Substitutions in a nanobody modelled against Psychromonas acylphosphatase

The nanobody covered a surface of Psychromonas acylphosphatase where a helix lay beside an exposed strand, with nonpolar side chains between them and acidic ones around the rim. All structures and binding changes described here came from computation, and none was checked by experiment.

Target sequence: MEEQDIQYVYKAIVKGKVQGVGFRYFTSKQAKRFNVLGHAKNLQDGSVEVLMLAKKASLLSLIQWLENGPETAIVESFEGEFIDVTEIGDEKPSGFSCL

Starting nanobody sequence: QVQLQESGGGLVAAGGSLRLSCAASGNTDRIYVTGWYRQAPGKERELVASILLDGRTSYADSVKGRFTISRDNAKNTVYLAMASLKPEDTAVYYCAAALRYIYNRDSYSTSEYDYWGQGTQVTVSS

In silico complex, binder last:
């Protein structure tokens, strides 16, 4: 695991009481703890898009945390999958942003 | 593209054991969930056991304590070890794999498995 430098990209749409409740902030803190790059972005339908770029083990750690989220939010569901790095456009994340 | 190949089925006496194998080939590193399903004649296909990419497992109540699902990442193979077999376990067993992970807090079955194997018959004689 530590010798592996392979990066994976994972995109999830998180639904529930997840906007205006600190969800993006706490997700960004956990992402930094797990060494996950990407973003948490509020969408107009009230969901949050979470884009994650990291080693597989780091992604799995953050995904497991997202099942519950922070105490201030209610994660009712999410759906996610691995995507190709070319699908994130030309600008690779250098940190984890709240958008 | 993912292809799934089951093996290890057969005829076994009640109380016996079998181990089913599900070998995956193709683009397997995006598989998030692998599951074993079974279908007895005249019955609907039912989930027996599943394993997530992170290693978490789940079992139907009817097989808990008797069946074990496991994964060998080097061989891209998922196993179902079946012990203390009963005539009620007689069925065609199918391997299935999902690329998309769907989480719901209120628990419900998912039907979005992307790939299915051909099935392997398990027959348990009384």

Residues were numbered sequentially along each chain, without an antibody numbering scheme. In the starting model, binder Tyr32 (CDR1) lay against target Tyr10, Leu60, Ile63 and Phe82, while CDR2 met the helix. CDR3 ran along the strand, where the backbones of binder Tyr101, Tyr103 and Arg105 hydrogen-bonded to those of target Gly80, Phe78 and Glu76, respectively. Binder Arg30, Arg56 and Arg100 formed salt bridges with target Asp84, Glu67 and Glu79, in that order. Each step introduced substitutions into the parent sequence, meaning the best design up to that point.

Step 1. Binder Tyr32 was changed to Ile, Tyr101 to Lys and Ile102 to Lys, and predicted affinity fell steeply. The variant could not be placed reliably on the target, so its contacts were unknown. In the parent, Tyr101 had rested on target Ile63 and Phe78 and hydrogen-bonded to Glu67. Losing both aromatic rings and bringing charge to a nonpolar patch may have outweighed any attraction between the lysines and the acidic rim.

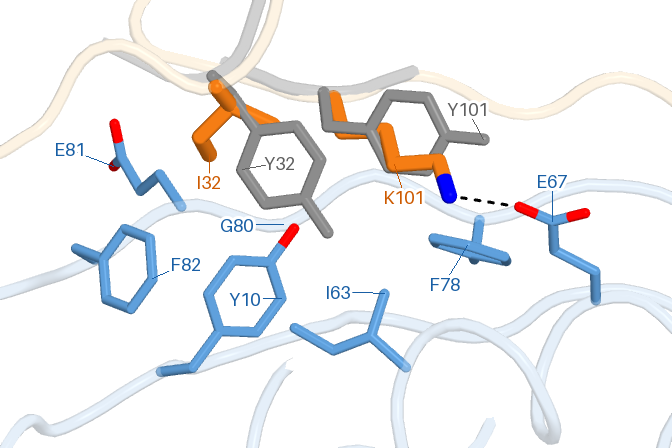
Tyr101 to Lys and Tyr32 to Ile near target Tyr10, Ile63, Phe78 and Phe82, with old side chains gray, new ones orange and target residues blue. Each close-up shows one of several predicted models, with close polar atoms joined by dashes; some don't hold up in repeat predictions, and the text doesn't count them.

Step 2. With binder Tyr32 to Lys and Ile102 to Phe, the design scored far below the parent sequence in predicted binding. No dependable binding mode emerged. Lysine would have set a charge among the target side chains that had cradled Tyr32, a plausible cost, although the bulkier residue at 102, beside target Glu79, could also have contributed.

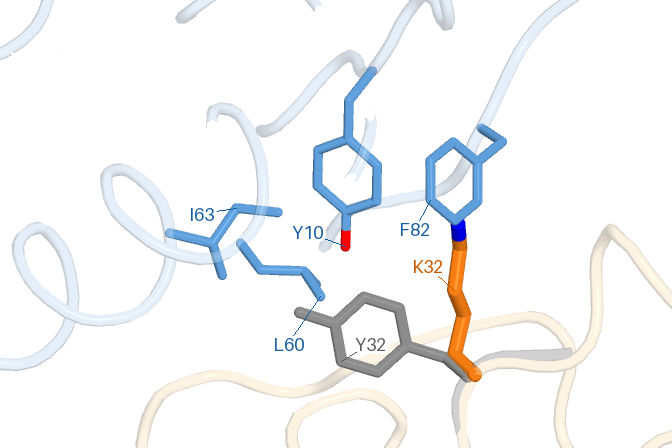
Tyr32 to Lys, overlaid on the parent pose, with target Tyr10, Leu60, Ile63 and Phe82.

Step 3. Binder Tyr32 to Ile, Asp54 to Glu and Tyr101 to Pro together produced a large fall in predicted affinity. The complex was too uncertain to interpret. Proline lacks an amide hydrogen and restricts the backbone, so it may have disturbed the pairing with target Gly80. The loss of the ring at 32 and the longer acid near target Leu60 and Gln64 were not tested separately.

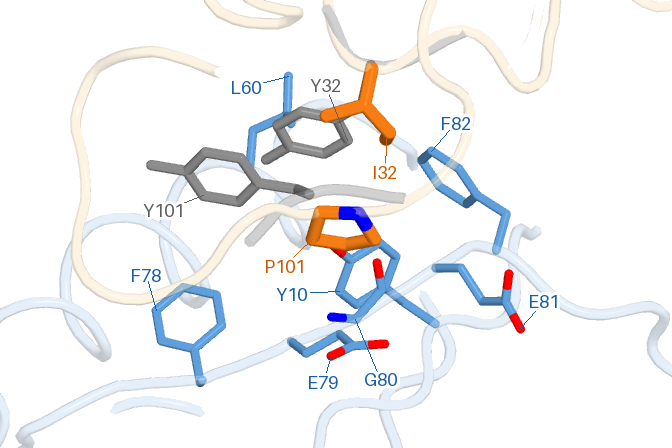
Tyr101 to Pro and Tyr32 to Ile, overlaid on the parent pose, with target Tyr10, Leu60, Phe78, Gly80 and Phe82.

Step 4. Three CDR3 substitutions, Tyr101 to Leu, Ile102 to Gln and Arg105 to Lys, lowered predicted affinity sharply. The model settled on no clear pose. Leucine preserved nonpolar character but could not supply tyrosine's flat ring or its hydrogen bond to target Glu67. The other substitutions altered side chains that had lain against target Glu79 and Glu76, so the cause remained unassigned.

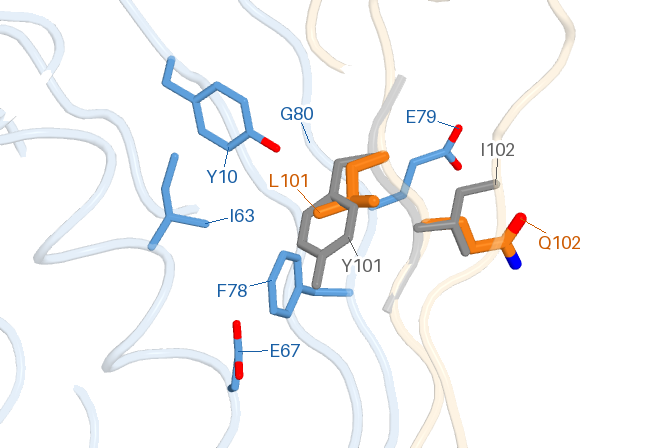
Tyr101 to Leu and Ile102 to Gln with target Ile63, Glu67, Phe78, Glu79 and Gly80.

Step 5. A variant carrying binder Arg30 to Lys and Tyr103 to Glu scored far below the parent in predicted binding. Its position on the target was unresolved. Tyr103 had packed against target Glu67, Ser77 and Phe78, and glutamate there would probably have been repelled by Glu67. Lysine at 30 retained a charge suited to target Asp84, making it the less likely cause.

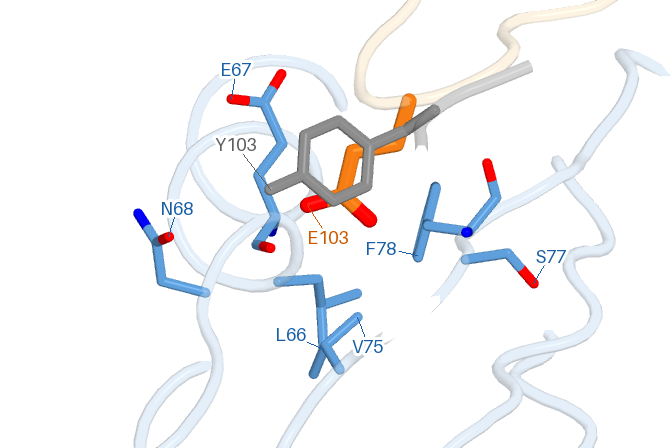
Tyr103 to Glu with target Glu67, Asn68, Val75, Ser77 and Phe78.

Step 6. Binder Tyr101 became Lys and Tyr103 became Glu, whereupon predicted affinity fell a long way. Again there was no trustworthy pose. Both tyrosines had touched target Phe78, and flexible charged side chains were presumably poor covers for that ring, since burying them would require shedding bound water.

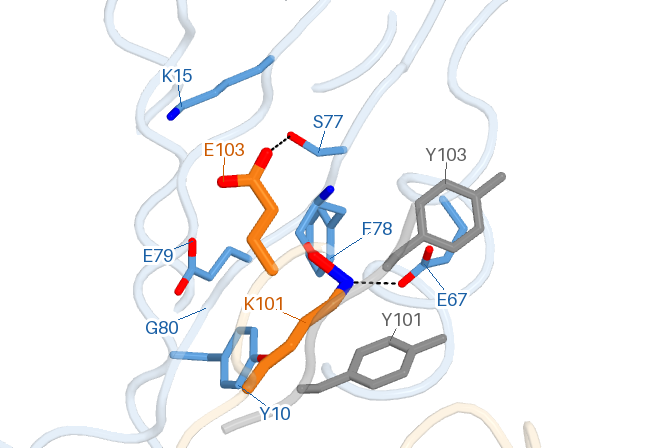
Tyr101 to Lys and Tyr103 to Glu with target Glu67, Ser77, Phe78 and Gly80.

Step 7. Binder Asp54 to Ala with Ile102 to Met gave a steep fall in predicted affinity. The modelled placement was unreliable. Asp54 had touched target Leu60 and Gln64, and Ile102 had touched Glu79, but these modest contacts did not explain so large an effect. Branched isoleucine favors an extended backbone and might have helped to shape CDR3.

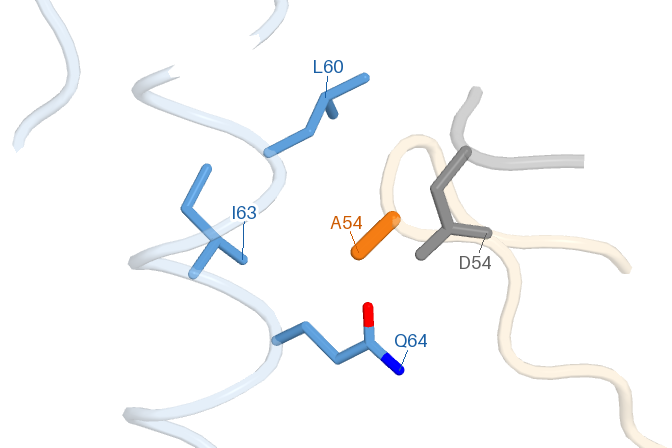
Asp54 to Ala with target Leu60, Ile63 and Gln64.

Step 8. After binder Tyr101 to Val and Tyr103 to Lys, the design scored below the parent in predicted binding. The nanobody shifted on the target. Val101 lay against target Glu67 and Phe78, and its backbone paired with Phe78 instead of Gly80, while Lys103 moved to target Asn68. Binder Asp29 gained packing and a backbone hydrogen bond with target Phe82, and Arg30 left Phe82 and formed a salt bridge with Glu79. Binder Tyr32 lost target Tyr10 and Leu60. The new polar contacts apparently did not repay the lost packing.

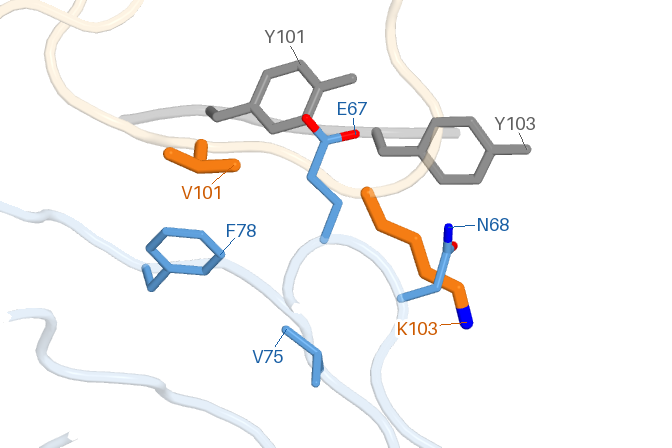
Tyr101 to Val and Tyr103 to Lys, with the parent overlaid on the new pose, near target Glu67, Asn68, Val75 and Phe78.

Step 9. Binder Tyr101 to Ile, Tyr103 to Trp and Arg105 to Glu sent predicted affinity far below that of the parent. No credible complex was obtained. Isoleucine could not hydrogen-bond to target Glu67, tryptophan may have been too broad for the space by Phe78, and Glu105 would have faced the like-charged target Glu76. Any of these could have been responsible.

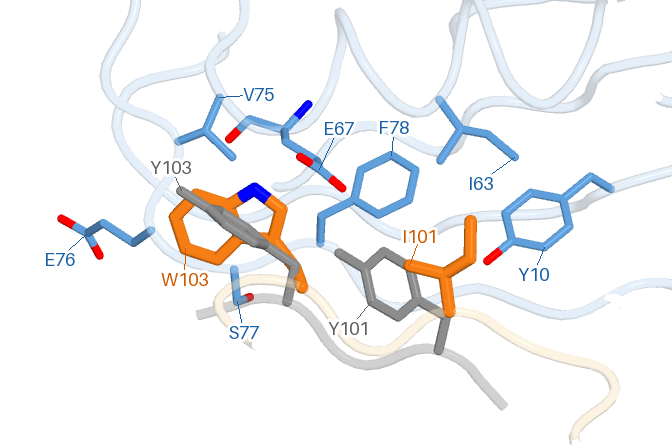
Tyr103 to Trp and Tyr101 to Ile with target Ile63, Glu67, Glu76, Ser77 and Phe78.

Step 10. When binder Arg30 was changed to Val and Tyr103 to His, predicted affinity fell greatly. The binding orientation was left in doubt. Valine could not maintain the salt bridge to target Asp84, and histidine offered a smaller, more polar ring to target Phe78, so both ends of the interface may have suffered.

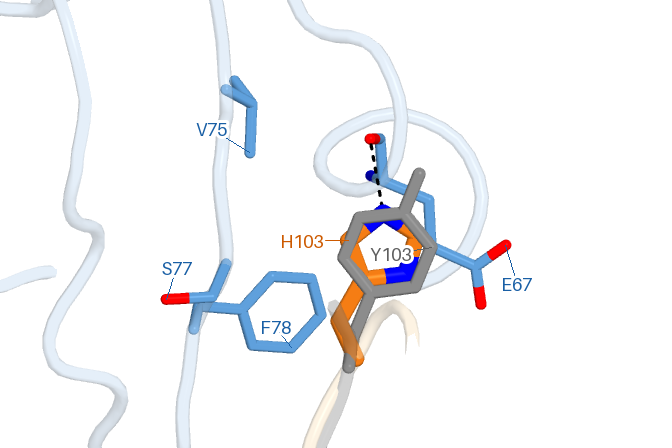
Tyr103 to His with target Glu67, Val75, Ser77 and Phe78.

Step 11. Binder Tyr103 was changed to Phe and Asn104 to Ser, and predicted affinity rose. Phe103 gave up the hydrogen bond to the backbone of target Glu67 but kept its packing on Glu67, Ser77 and Phe78 and its backbone pairing with Phe78. Ser104, like asparagine, only grazed target Glu76 and Ser77, while binder Arg105 gained a hydrogen bond to the backbone of target Val75. The hydroxyl at 103 thus appeared dispensable, although neither substitution could be credited alone. This variant became the parent sequence.

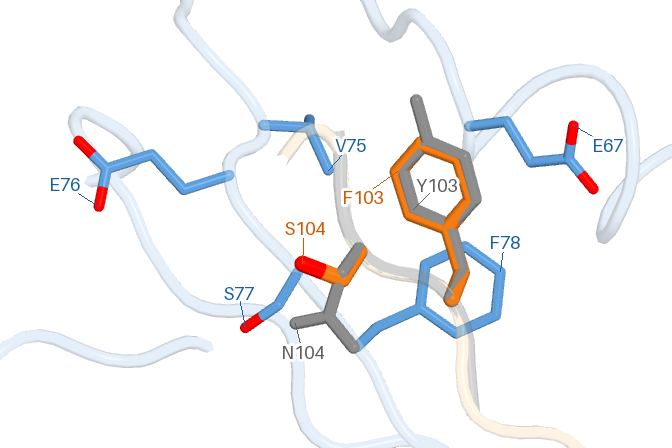
Tyr103 to Phe and Asn104 to Ser with target Glu67, Val75, Glu76, Ser77 and Phe78.

Step 12. With binder Tyr32 to Pro and Phe103 to Tyr, the design scored far below the new parent in predicted binding. It had no well-defined pose. Because tyrosine at 103 had been accommodated in the starting design, proline was the likelier cause: it would have removed the ring from target Tyr10, Leu60, Ile63 and Phe82 and might have distorted CDR1.

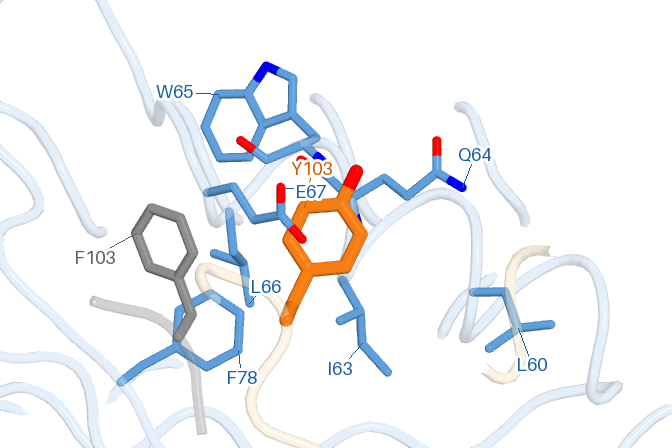
Phe103 to Tyr, overlaid on the parent pose, with target Ile63, Leu66, Glu67 and Phe78.

Step 13. Binder Tyr32 to Phe, Ser104 to His and Glu112 to Val together raised predicted affinity. Phe32 kept the same target neighbors as tyrosine, consistent with a site that needed the ring more than the hydroxyl. His104 settled against target Ser77 as binder Phe103 lost that contact, and position 112 made no persistent target contact before or after. Elsewhere, binder Tyr101 gained packing on target Glu67 and Arg105 gained a hydrogen bond to Asn68, while Asp54 lost one to Gln64. The source of the gain was not isolated, and all three substitutions were carried forward.

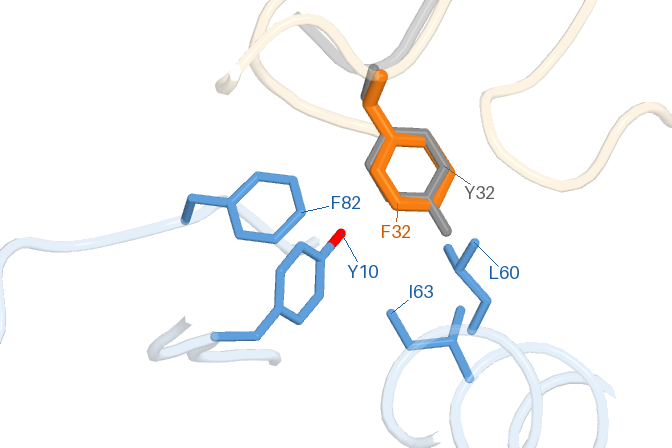
Tyr32 to Phe with target Tyr10, Leu60, Ile63 and Phe82.

Step 14. Changing binder Asp29 to Tyr and Arg30 to Trp lowered predicted affinity. Tyr29 rested on target Tyr8, which aspartate had only brushed, and Trp30 retained packing on target Phe82 and Ile83, but the salt bridge to Asp84 was gone. Binder Phe103 regained target Ser77, whereas the Tyr101 packing and Arg105 hydrogen bond acquired in step 13 disappeared. Aromatic bulk seemed a poor exchange for charge pairing at this edge, and the parent was retained.

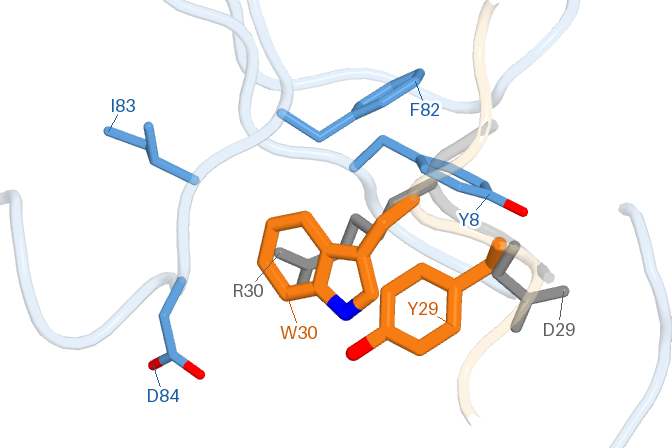
Arg30 to Trp and Asp29 to Tyr with target Tyr8, Phe82, Ile83 and Asp84.

Step 15. A variant with binder Phe103 to Met and His104 to Ile scored above the parent in predicted binding. Met103 kept the backbone pairing with target Phe78 and packed against Ser77 as well as Glu67 and Phe78, whereas Ile104 made only glancing contact with Glu76 and Ser77. Flexible, nonpolar methionine may have fitted this space well, or isoleucine may have steadied the extended backbone. Both substitutions entered the parent sequence.

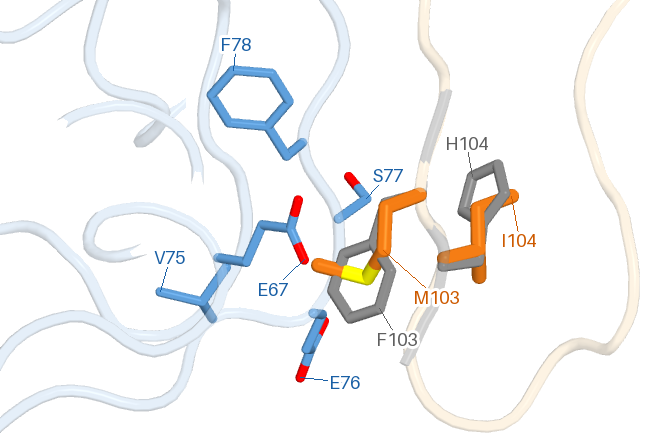
Phe103 to Met and His104 to Ile with target Glu67, Val75, Glu76, Ser77 and Phe78.

Step 16. Binder Leu53 to Ser and Tyr101 to Phe brought a large fall in predicted affinity. Ser53 still touched target Leu60 but no longer reached Lys56 or Phe82. Phe101 preserved the packing and backbone pairing of tyrosine but lost its hydrogen bond to target Glu67. Binder Asp54 also came close to the like-charged Glu67, Arg56 lost contact with target Gln64, and Asp29 gained contact with target Tyr8. Lost nonpolar cover and the missing hydroxyl were both plausible causes.

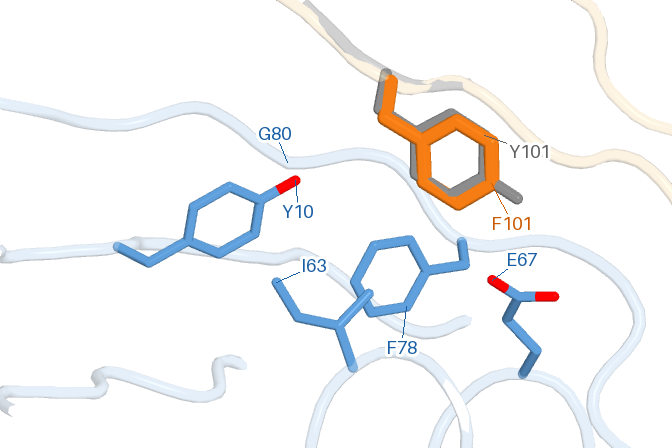
Tyr101 to Phe with target Tyr10, Ile63, Glu67, Phe78 and Gly80.

The best design was that of step 15, which differed from the start by Tyr32 to Phe, Tyr103 to Met, Asn104 to Ile and Glu112 to Val. It scored far above the starting design in predicted binding, and its interface was modelled with confidence.

Final nanobody sequence: QVQLQESGGGLVAAGGSLRLSCAASGNTDRIFVTGWYRQAPGKERELVASILLDGRTSYADSVKGRFTISRDNAKNTVYLAMASLKPEDTAVYYCAAALRYIMIRDSYSTSVYDYWGQGTQVTVSS

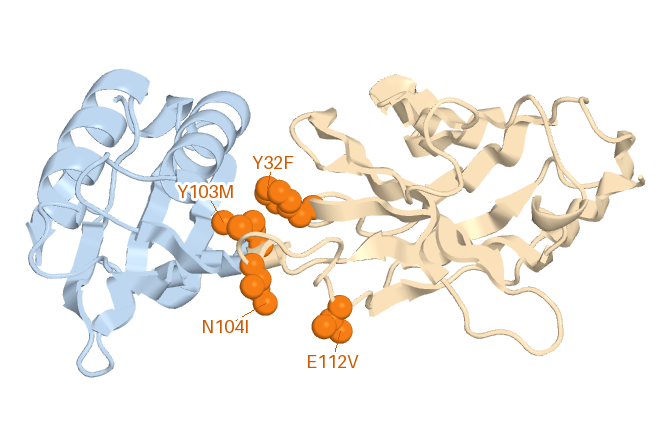
The whole final complex, with the target pale blue, the binder pale orange and side chains that differed from the start as orange spheres.

For this target, the predictions favored a CDR3 paired backbone to backbone with target Glu76, Phe78 and Gly80, beside a well-covered nonpolar patch. The preferred side chains were an aromatic ring at binder position 32, against target Tyr10, Leu60, Ile63 and Phe82, with leucine at 53 alongside it. At 101 they were tyrosine, able both to pack and to hydrogen-bond to target Glu67, and at 103 a nonpolar residue such as methionine or phenylalanine. The best design also kept Ile102 against target Glu79 and arginines at 30, 56, 100 and 105 along the acidic rim, while position 104 accepted varied side chains. Since substitutions were always made in groups, these preferences were inferences. The predictions argued against charge at 32, 101 or 103, proline at 32 or 101, aliphatic replacements for the rings at those two positions, a small polar residue at 53, and giving up the salt bridge to target Asp84.